Engineer: The target is a DUF2141 domain-containing protein from Caulobacteraceae: MLFLAAALLLLTTQAAPADSSVVVTFETGARTGSVMVALYDSEAAYNGGPAVARLAVPADGPVVARFDHLPAGDYAVKAFHDVNGDGRMNANPFGIPIEPYAFSNNAVGNMGPARWAAARFPVSGQTAQTISIR

The starting minibinder is: SLTVEDLKKILKELLKDVKEKLKEVEKGNYSEEFINEVYDLRDKLAKLVKALKDKKELTEEDEKSIAEVTGGYWKINFNV

Structure prediction before any mutation:
């Protein structure tokens, strides 16, 4: 009986290891407000699902976003620079962004956000991204 | 700058992408409101692509429609 209970416990604790990390350094133009950062762990999440993590990093010093305790896998980053500090991406009346935005790999889109295929990067261990957001 | 032909091509690509997104959104755990926004964008894009097919110059109304669908595309794809 004790062996069966231990085996069941082991089965419930065999989650994938989550010991990877991502460090994103942003190169900003303005030093006001915050860079709003979202991390996605799948194409479905990136394409309108929930972010796995979010951070707001003040732009008045080094702009570094760190995400710890991640399972290995493919990730992508979306970010915008909330220059006026209102917590929202400023956009024109149609919803097209007028504040700086960026994606991992410095990927660009075509009249829209960069696609997952261009923005995704593999994460295993300590992984870094440098993203220009000007 | 983009030509009218460049814009037509880009709008067709956006329509294709939104159609593919709709198949995935319908299978996932998304709100009815979000699903309806994707449907609405698909319909507006399809109508606009058809309306622009034979045009060589854009009217002010066409430019407003292009901006509206572009903004909708950002809204459904940039959830930061």
């Amino acid at each position: 009986m004790l062996f069966l209970a231990a085996a069941l416990l082991l089965l419930t604790t065999q989650a994938a290891p989550a010991d990877s990390s991502v460090v994103v350094t942003f190169e900003t133009g303005a030093r006001t407000g915050s860079v709003m950062v979202a991390l996605y762990d799948s194409e479905a999440a990136y394409n309108g699902g929930p972010a796995v993590a979010r951070l707001a990093v003040p732009a008045d010093g080094p702009v570094v976003a760190r995400f710890d305790h991640l399972p290995a896998g493919d990730y992508a980053v979306k970010a915008f620079h909330d220059v006026n500090g209102d917590g929202r991406m400023n956009a024109n009346p149609f919803g097209i962004p007028i504040e700086p935005y960026a994606f991992s790999n410095n990927a660009v889109g075509n009249m829209g956000p960069a696609r997952w295929a261009a923005a995704r990067f593999p994460v295993s261990g300590q992984t870094a991204q440098t993203i220009s957001i000007r | 700058s983009l030509t009218v032909e460049d814009l037509k091509k880009i709008l067709k690509e956006l329509l294709k992408d939104v159609k593919e997104k709709l198949k995935e959104v319908e299978k996932g755990n998304y709100s009815e409101e979000f699903i309806n926004e994707v449907y609405d964008l698909r319909d507006k894009l399809a109508k606009l692509v058809k309306a622009l097919k034979d045009k060589k110059e854009l009217t002010e109304e066409d430019e407003k429609s292009i901006a509206e669908v572009t903004g909708g595309y950002w809204k459904i794809n940039f959830n930061v």

Analyst: Every structure and binding effect discussed here is a computed prediction, not a measurement.

Engineer: Is there any binding benefit from p.Trp74Asp/p.Asn79Phe? Binder Trp74, in helix 3, rests against target Pro97, Tyr101, Phe103, Gly112 and Pro113, while binder Asn79 hydrogen-bonds to target Tyr40, Gly49, Arg54 and Lys78.

Analyst: None. It's a large predicted liability, with no reliable placement on the target, so the start remains the working design. Putting a charge in a hydrophobic patch and removing a hydrogen-bonding amide could each be responsible.

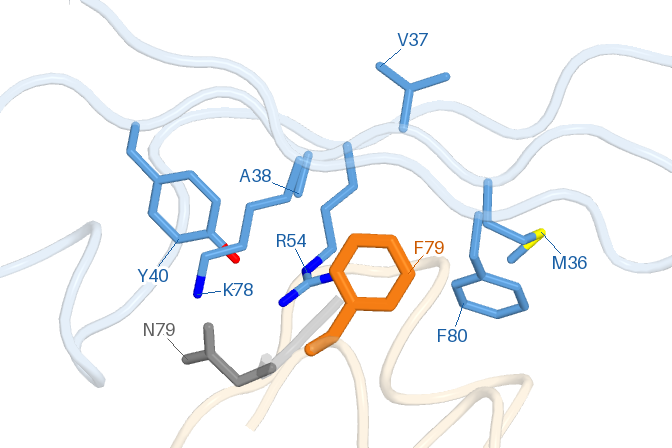
Binder p.Asn79Phe near target Tyr40, Arg54 and Lys78, with the old side chain gray, the new orange and target residues blue. The close-ups each come from a single predicted structure, whose polar contacts are dashed; the text goes by what most predictions agree on, which may be fewer bonds.

Engineer: Would p.Ala67Gly count as affinity-maturing? This helix 3 alanine lies against target Phe94.

Analyst: No, predicted affinity stays about flat, and the mutation isn't kept. Glycine only grazes target Phe94 and Ile96, suggesting that the alanine's methyl group contributes little.

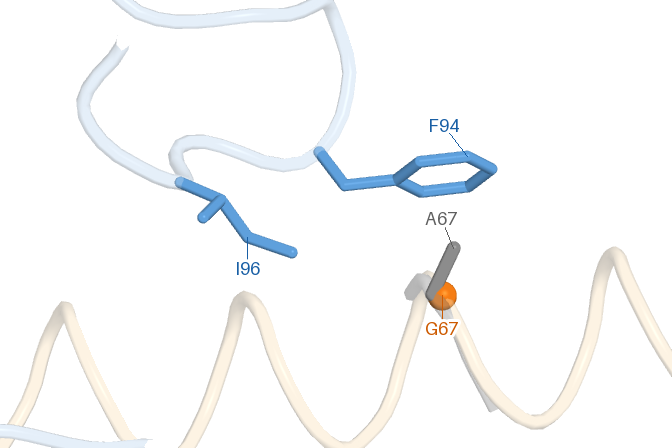
Binder p.Ala67Gly beside target Phe94 and Ile96.

Engineer: Is p.Leu2Met better, worse or the same as the working design? This leucine, near the binder's N-terminus, has no consistent target contact.

Analyst: About the same in predicted binding, so leucine stays. Methionine reaches target Met111, but a contact from a potentially mobile end may be worth little.

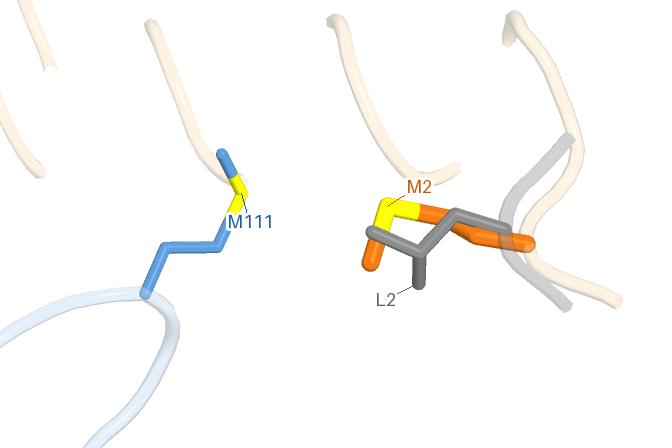
Binder p.Leu2Met with target Met111.

Engineer: What would you anticipate from p.Val80Gln? The binder's terminal valine sits against target Met36, Ala38, Lys78 and Phe80.

Analyst: A large decline in predicted binding, so valine stays. No dependable bound arrangement emerges. This version of the binder may rely on that nonpolar contact to hold its tail down.

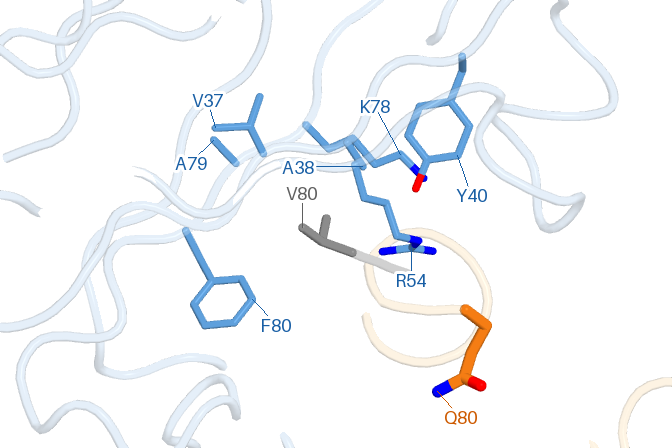
Binder p.Val80Gln, overlaid on the earlier design's pose, near target Ala38, Lys78 and Phe80.

Engineer: Is p.Lys21Leu/p.Phe78Val harmful or helpful? Binder Lys21, in helix 1, hydrogen-bonds to target Asn47's backbone. Binder Phe78 contacts target Lys78, Phe80, Met89, Tyr101, Phe103 and Pro113.

Analyst: Neither; it's predicted to be roughly neutral and isn't adopted. Leucine brushes target Arg115, and valine retains only target Met89 and Pro113. New hydrogen bonds, from binder Asp17 to target Arg115 and binder Thr70 to target Gly95, may offset the lost packing.

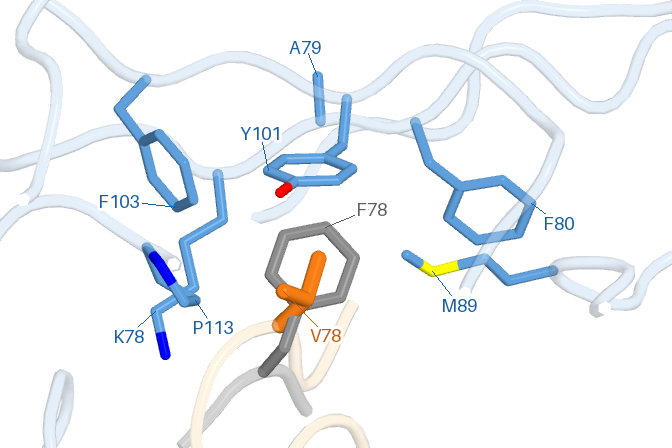
Binder p.Phe78Val among target Met89, Tyr101, Phe103 and Pro113.

Engineer: Any benefit from p.Lys21Leu/p.Glu63Ile? The lysine again gives up its bond to target Asn47, and binder Glu63, in helix 3, has no regular target partner.

Analyst: Yes, a predicted benefit, and this becomes the working design. Leucine now lies against target Asn47, and isoleucine against target Pro93. Nonpolar packing at these sites plausibly extends the interface, though neither mutation can be credited alone.

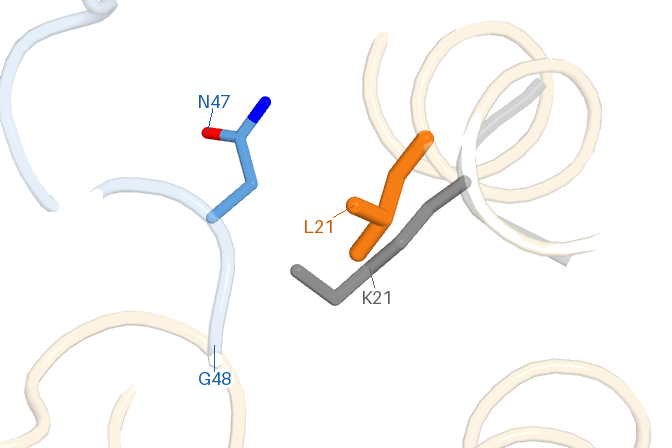
Binder p.Lys21Leu beside target Asn47 and Gly48.

Engineer: Would p.Leu7Ile/p.Trp74Val mature affinity? Binder Leu7 touches target Phe94 and Met111. Binder Trp74 fills the patch around target Pro97 and Tyr101 and hydrogen-bonds to target Met111's backbone.

Analyst: No, it sharply erodes predicted affinity and is dropped. The binder has no convincing docked position. Valine probably cannot fill the indole ring's space, although both variants that replace the tryptophan carry another mutation.

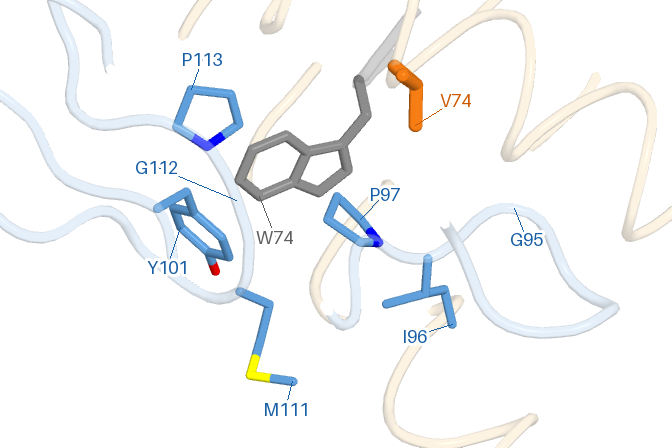
Binder p.Trp74Val among target Pro97, Tyr101, Met111 and Pro113.

Engineer: How does p.Ile10Thr/p.Phe78Val compare with the working design? Binder Ile10, in helix 1, leans on target Met111, and binder Phe78 on target Lys78, Phe80, Met89, Phe103 and Pro113.

Analyst: It's predicted to bind worse and isn't kept. Threonine only skims target Ile96 and Met111, valine meets target Met89, Tyr101 and Pro113, and binder Leu7 loses target Met111. Thinner hydrophobic cover on that methionine may matter, since the same valine is tolerated in another pairing.

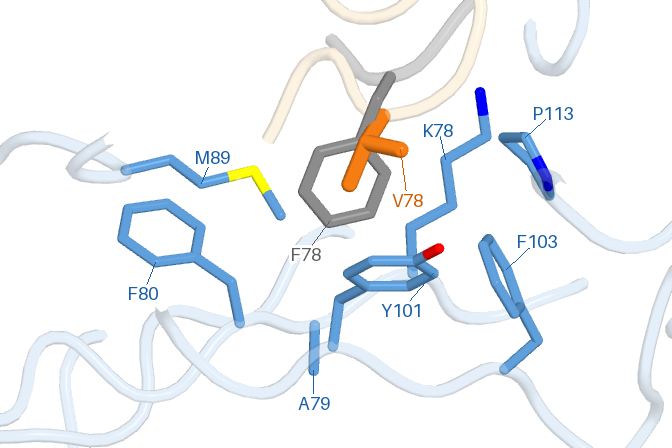
Binder p.Phe78Val near target Phe80, Met89, Tyr101 and Pro113.

Engineer: What do you expect from p.Gly71Lys? This helix 3 glycine hardly reaches target Gly95.

Analyst: Essentially no change in predicted binding, so glycine stays. Lysine settles against target Gly95, but binder Ile63 loses target Pro93 and binder Trp74 loses its packing against target Met111, perhaps cancelling the gain.

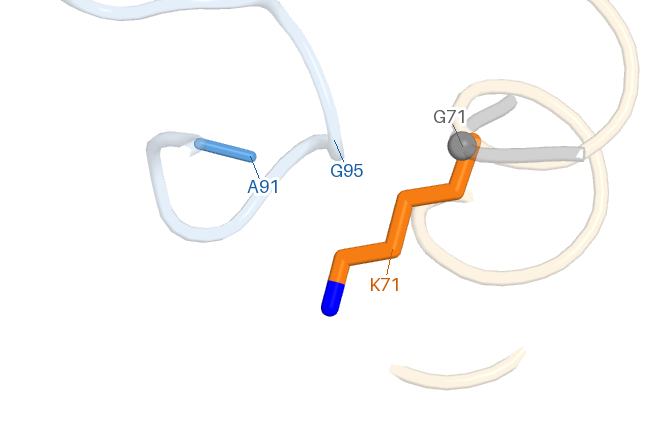
Binder p.Gly71Lys with target Ala91 and Gly95.

Engineer: Does p.Glu24Val help or harm the complex? This helix 1 glutamate makes no lasting contact with the target.

Analyst: Neither; the prediction is roughly neutral, and the working design stands. Valine makes only glancing contact with target Glu43, Ala44 and Asn47, probably burying too little surface to matter.

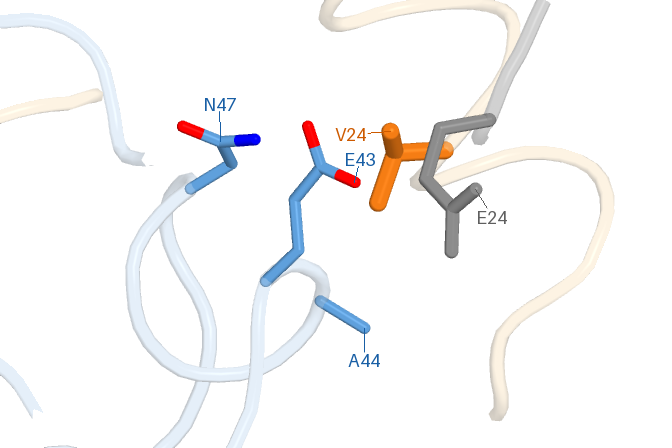
Binder p.Glu24Val near target Glu43, Ala44 and Asn47.

Engineer: Is there a binding benefit from p.Glu13Gln? Binder Glu13, in helix 1, hydrogen-bonds to target Asn110.

Analyst: None. It's a predicted liability here and is set aside. Glutamine keeps the bond and rests against target Asn110 and Met111, so local contacts don't explain the decline. Elsewhere, binder Leu7, Phe34 and Ile63 lose target Met111, Gly48 and Pro93, respectively.

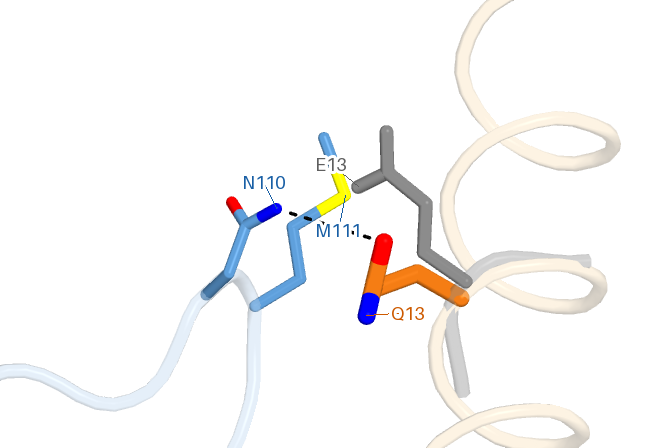
Binder p.Glu13Gln by target Asn110 and Met111, with the old binder overlaid on the new pose.

Engineer: Would p.Val80Asp be affinity-maturing? The valine currently touches target Met36, Val37, Ala38, Lys78 and Phe80.

Analyst: No, it erodes predicted affinity, so valine remains. Aspartate finds no stable partner, and some packing against target Phe94, Met111 and Gly112 disappears. A carboxylate probably prefers water to this largely nonpolar strand surface.

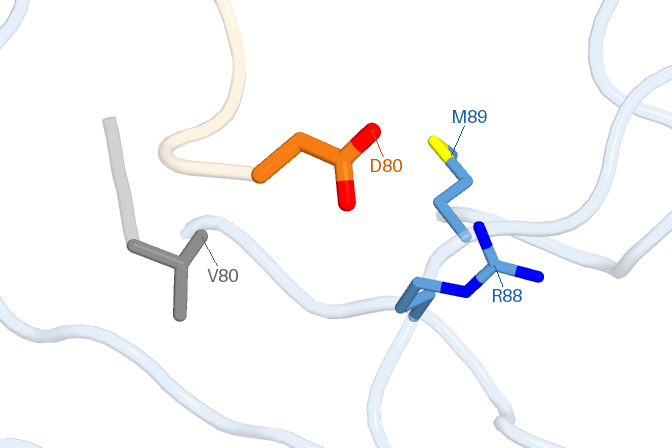
Binder p.Val80Asp with target Arg88 and Met89, the old binder overlaid on the new pose.

Engineer: Is p.Asn77Gln better, worse or the same? Binder Asn77, late in helix 3, touches target Pro113 and hydrogen-bonds through its backbone to target Lys78.

Analyst: Better in predicted binding, and it joins the working design. Glutamine makes the same contacts, leaving the cause unclear. Its extra length may let the binder settle differently: binder Glu13 gains target Met111 and binder Phe78 regains target Tyr101, though other contacts are lost.

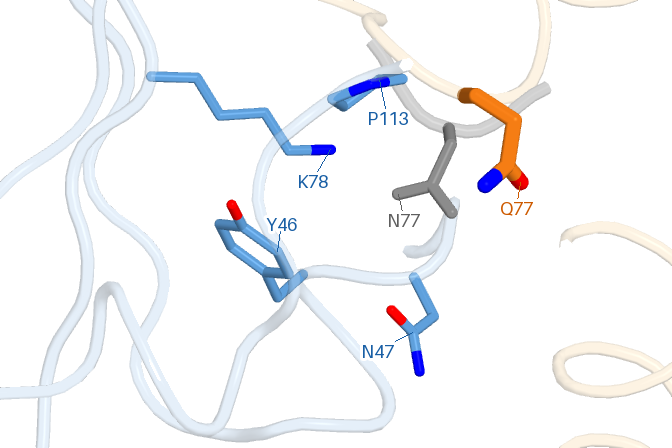
Binder p.Asn77Gln near target Lys78 and Pro113.

Engineer: What outcome would you anticipate for p.Asp17Asn? This helix 1 aspartate forms a salt bridge with target Arg115.

Analyst: A large predicted improvement, which is carried forward. Asparagine trades the salt bridge for hydrogen bonds to the backbone of target Asn110 and Met111, and binder Tyr73 also bonds to that methionine's backbone. Unlike aspartate, an amide can donate hydrogen bonds to backbone carbonyls, which probably secures this stretch better than an exposed charge pair.

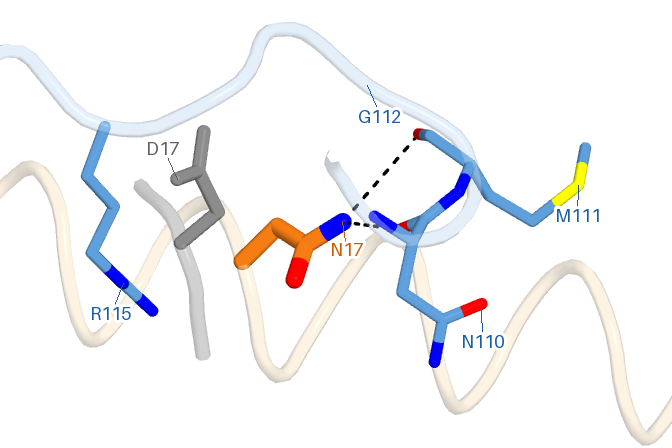
Binder p.Asp17Asn beside target Asn110, Met111 and Arg115.

Engineer: Is p.Tyr30Phe/p.Ala67Ile helpful or harmful? Binder Tyr30, in a loop, touches target Ala44 and hydrogen-bonds to target Asn47. Binder Ala67 meets target Phe94.

Analyst: Very harmful in the prediction, so neither is kept. Phenylalanine preserves the packing but lacks the hydroxyl for that bond, while isoleucine contacts target Pro93 and Phe94. The missing bond or crowding by the branched side chain could be responsible.

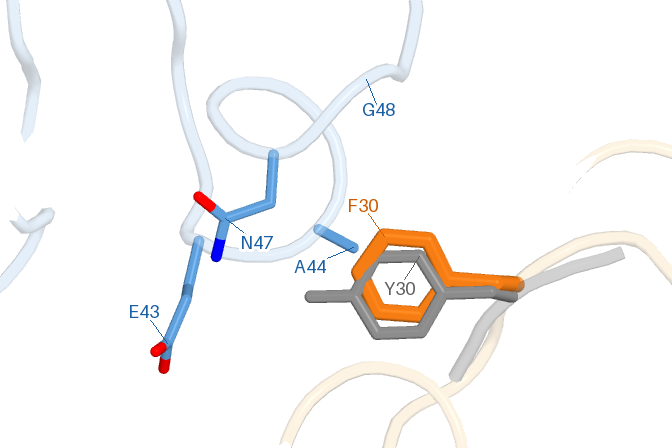
Binder p.Tyr30Phe near target Ala44 and Asn47.

Engineer: Any binding benefit from p.Glu13Gln/p.Val80Gln? Binder Glu13 now bonds to target Asn110 and rests against it and Met111. Binder Val80 contacts target Met36, Ala38, Lys78 and Phe80.

Analyst: Yes, a predicted benefit, and both are kept, although each alone hurts an earlier design. Binder Gln13 preserves the glutamate's contacts, while Gln80 only brushes target Arg54 and Phe80. Binder Asn79 exchanges its backbone bond to target Tyr40 for a side-chain bond and packing, and adds a bond to target Ala45's backbone. The intervening mutations may allow the tail to rearrange, but neither glutamine's contribution is isolated.

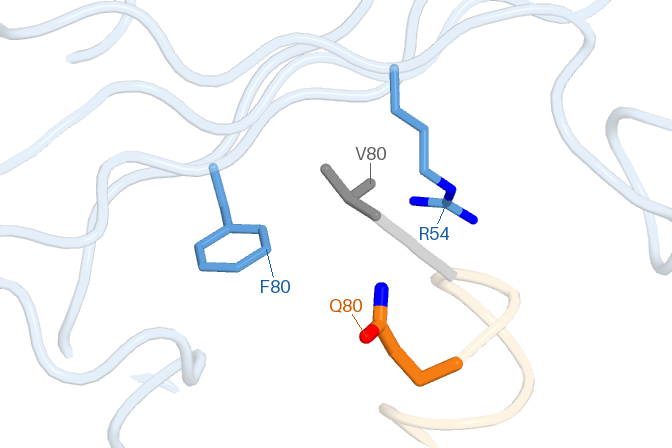
Binder p.Val80Gln near target Arg54 and Phe80, with the old binder overlaid on the new pose.

Engineer: Which design is best overall?

Analyst: The one carrying p.Glu13Gln/p.Asp17Asn/p.Lys21Leu/p.Glu63Ile/p.Asn77Gln/p.Val80Gln, which has a confidently modelled interface and is predicted to bind far better than the start: SLTVEDLKKILKQLLKNVKELLKEVEKGNYSEEFINEVYDLRDKLAKLVKALKDKKELTEEDIKSIAEVTGGYWKIQFNQ

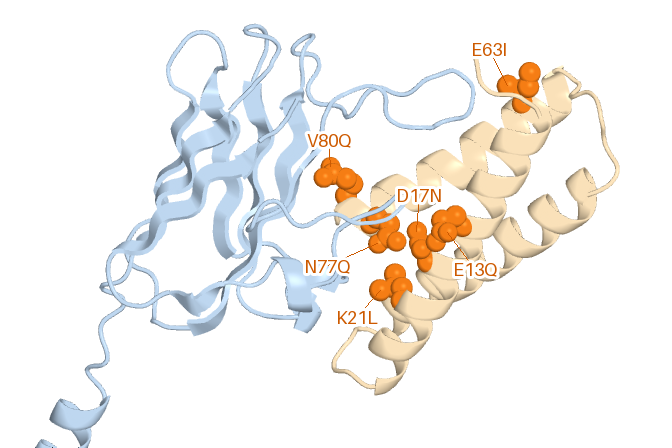
The final complex, with the target pale blue, the binder pale orange and side chains that differ from the start as orange spheres.

Engineer: What does this target want from a binder?

Analyst: The predictions most clearly favor asparagine at binder position 17, bonding to the backbone of target Asn110 and Met111, and glutamine at 77, beside target Pro113. Paired mutations suggest keeping a large aromatic at binder position 74 against target Pro97 and Tyr101, a hydrophobic residue at 10 against target Met111, and an amide at 79 for target Tyr40 and Lys78. Binder Phe78 packs broadly, though it is replaceable in one pairing. Binder Leu21 and Ile63 are favored together, as are Gln13 and Gln80 in the later design.

The predictions argue against aspartate at binder position 80, against the pairs that shrink Trp74 or Ile10, and against removing Tyr30's hydroxyl while enlarging Ala67. Extra contacts from binder positions 2, 24 and 71 bring little, and a mutation's value can reverse as the rest of the binder changes.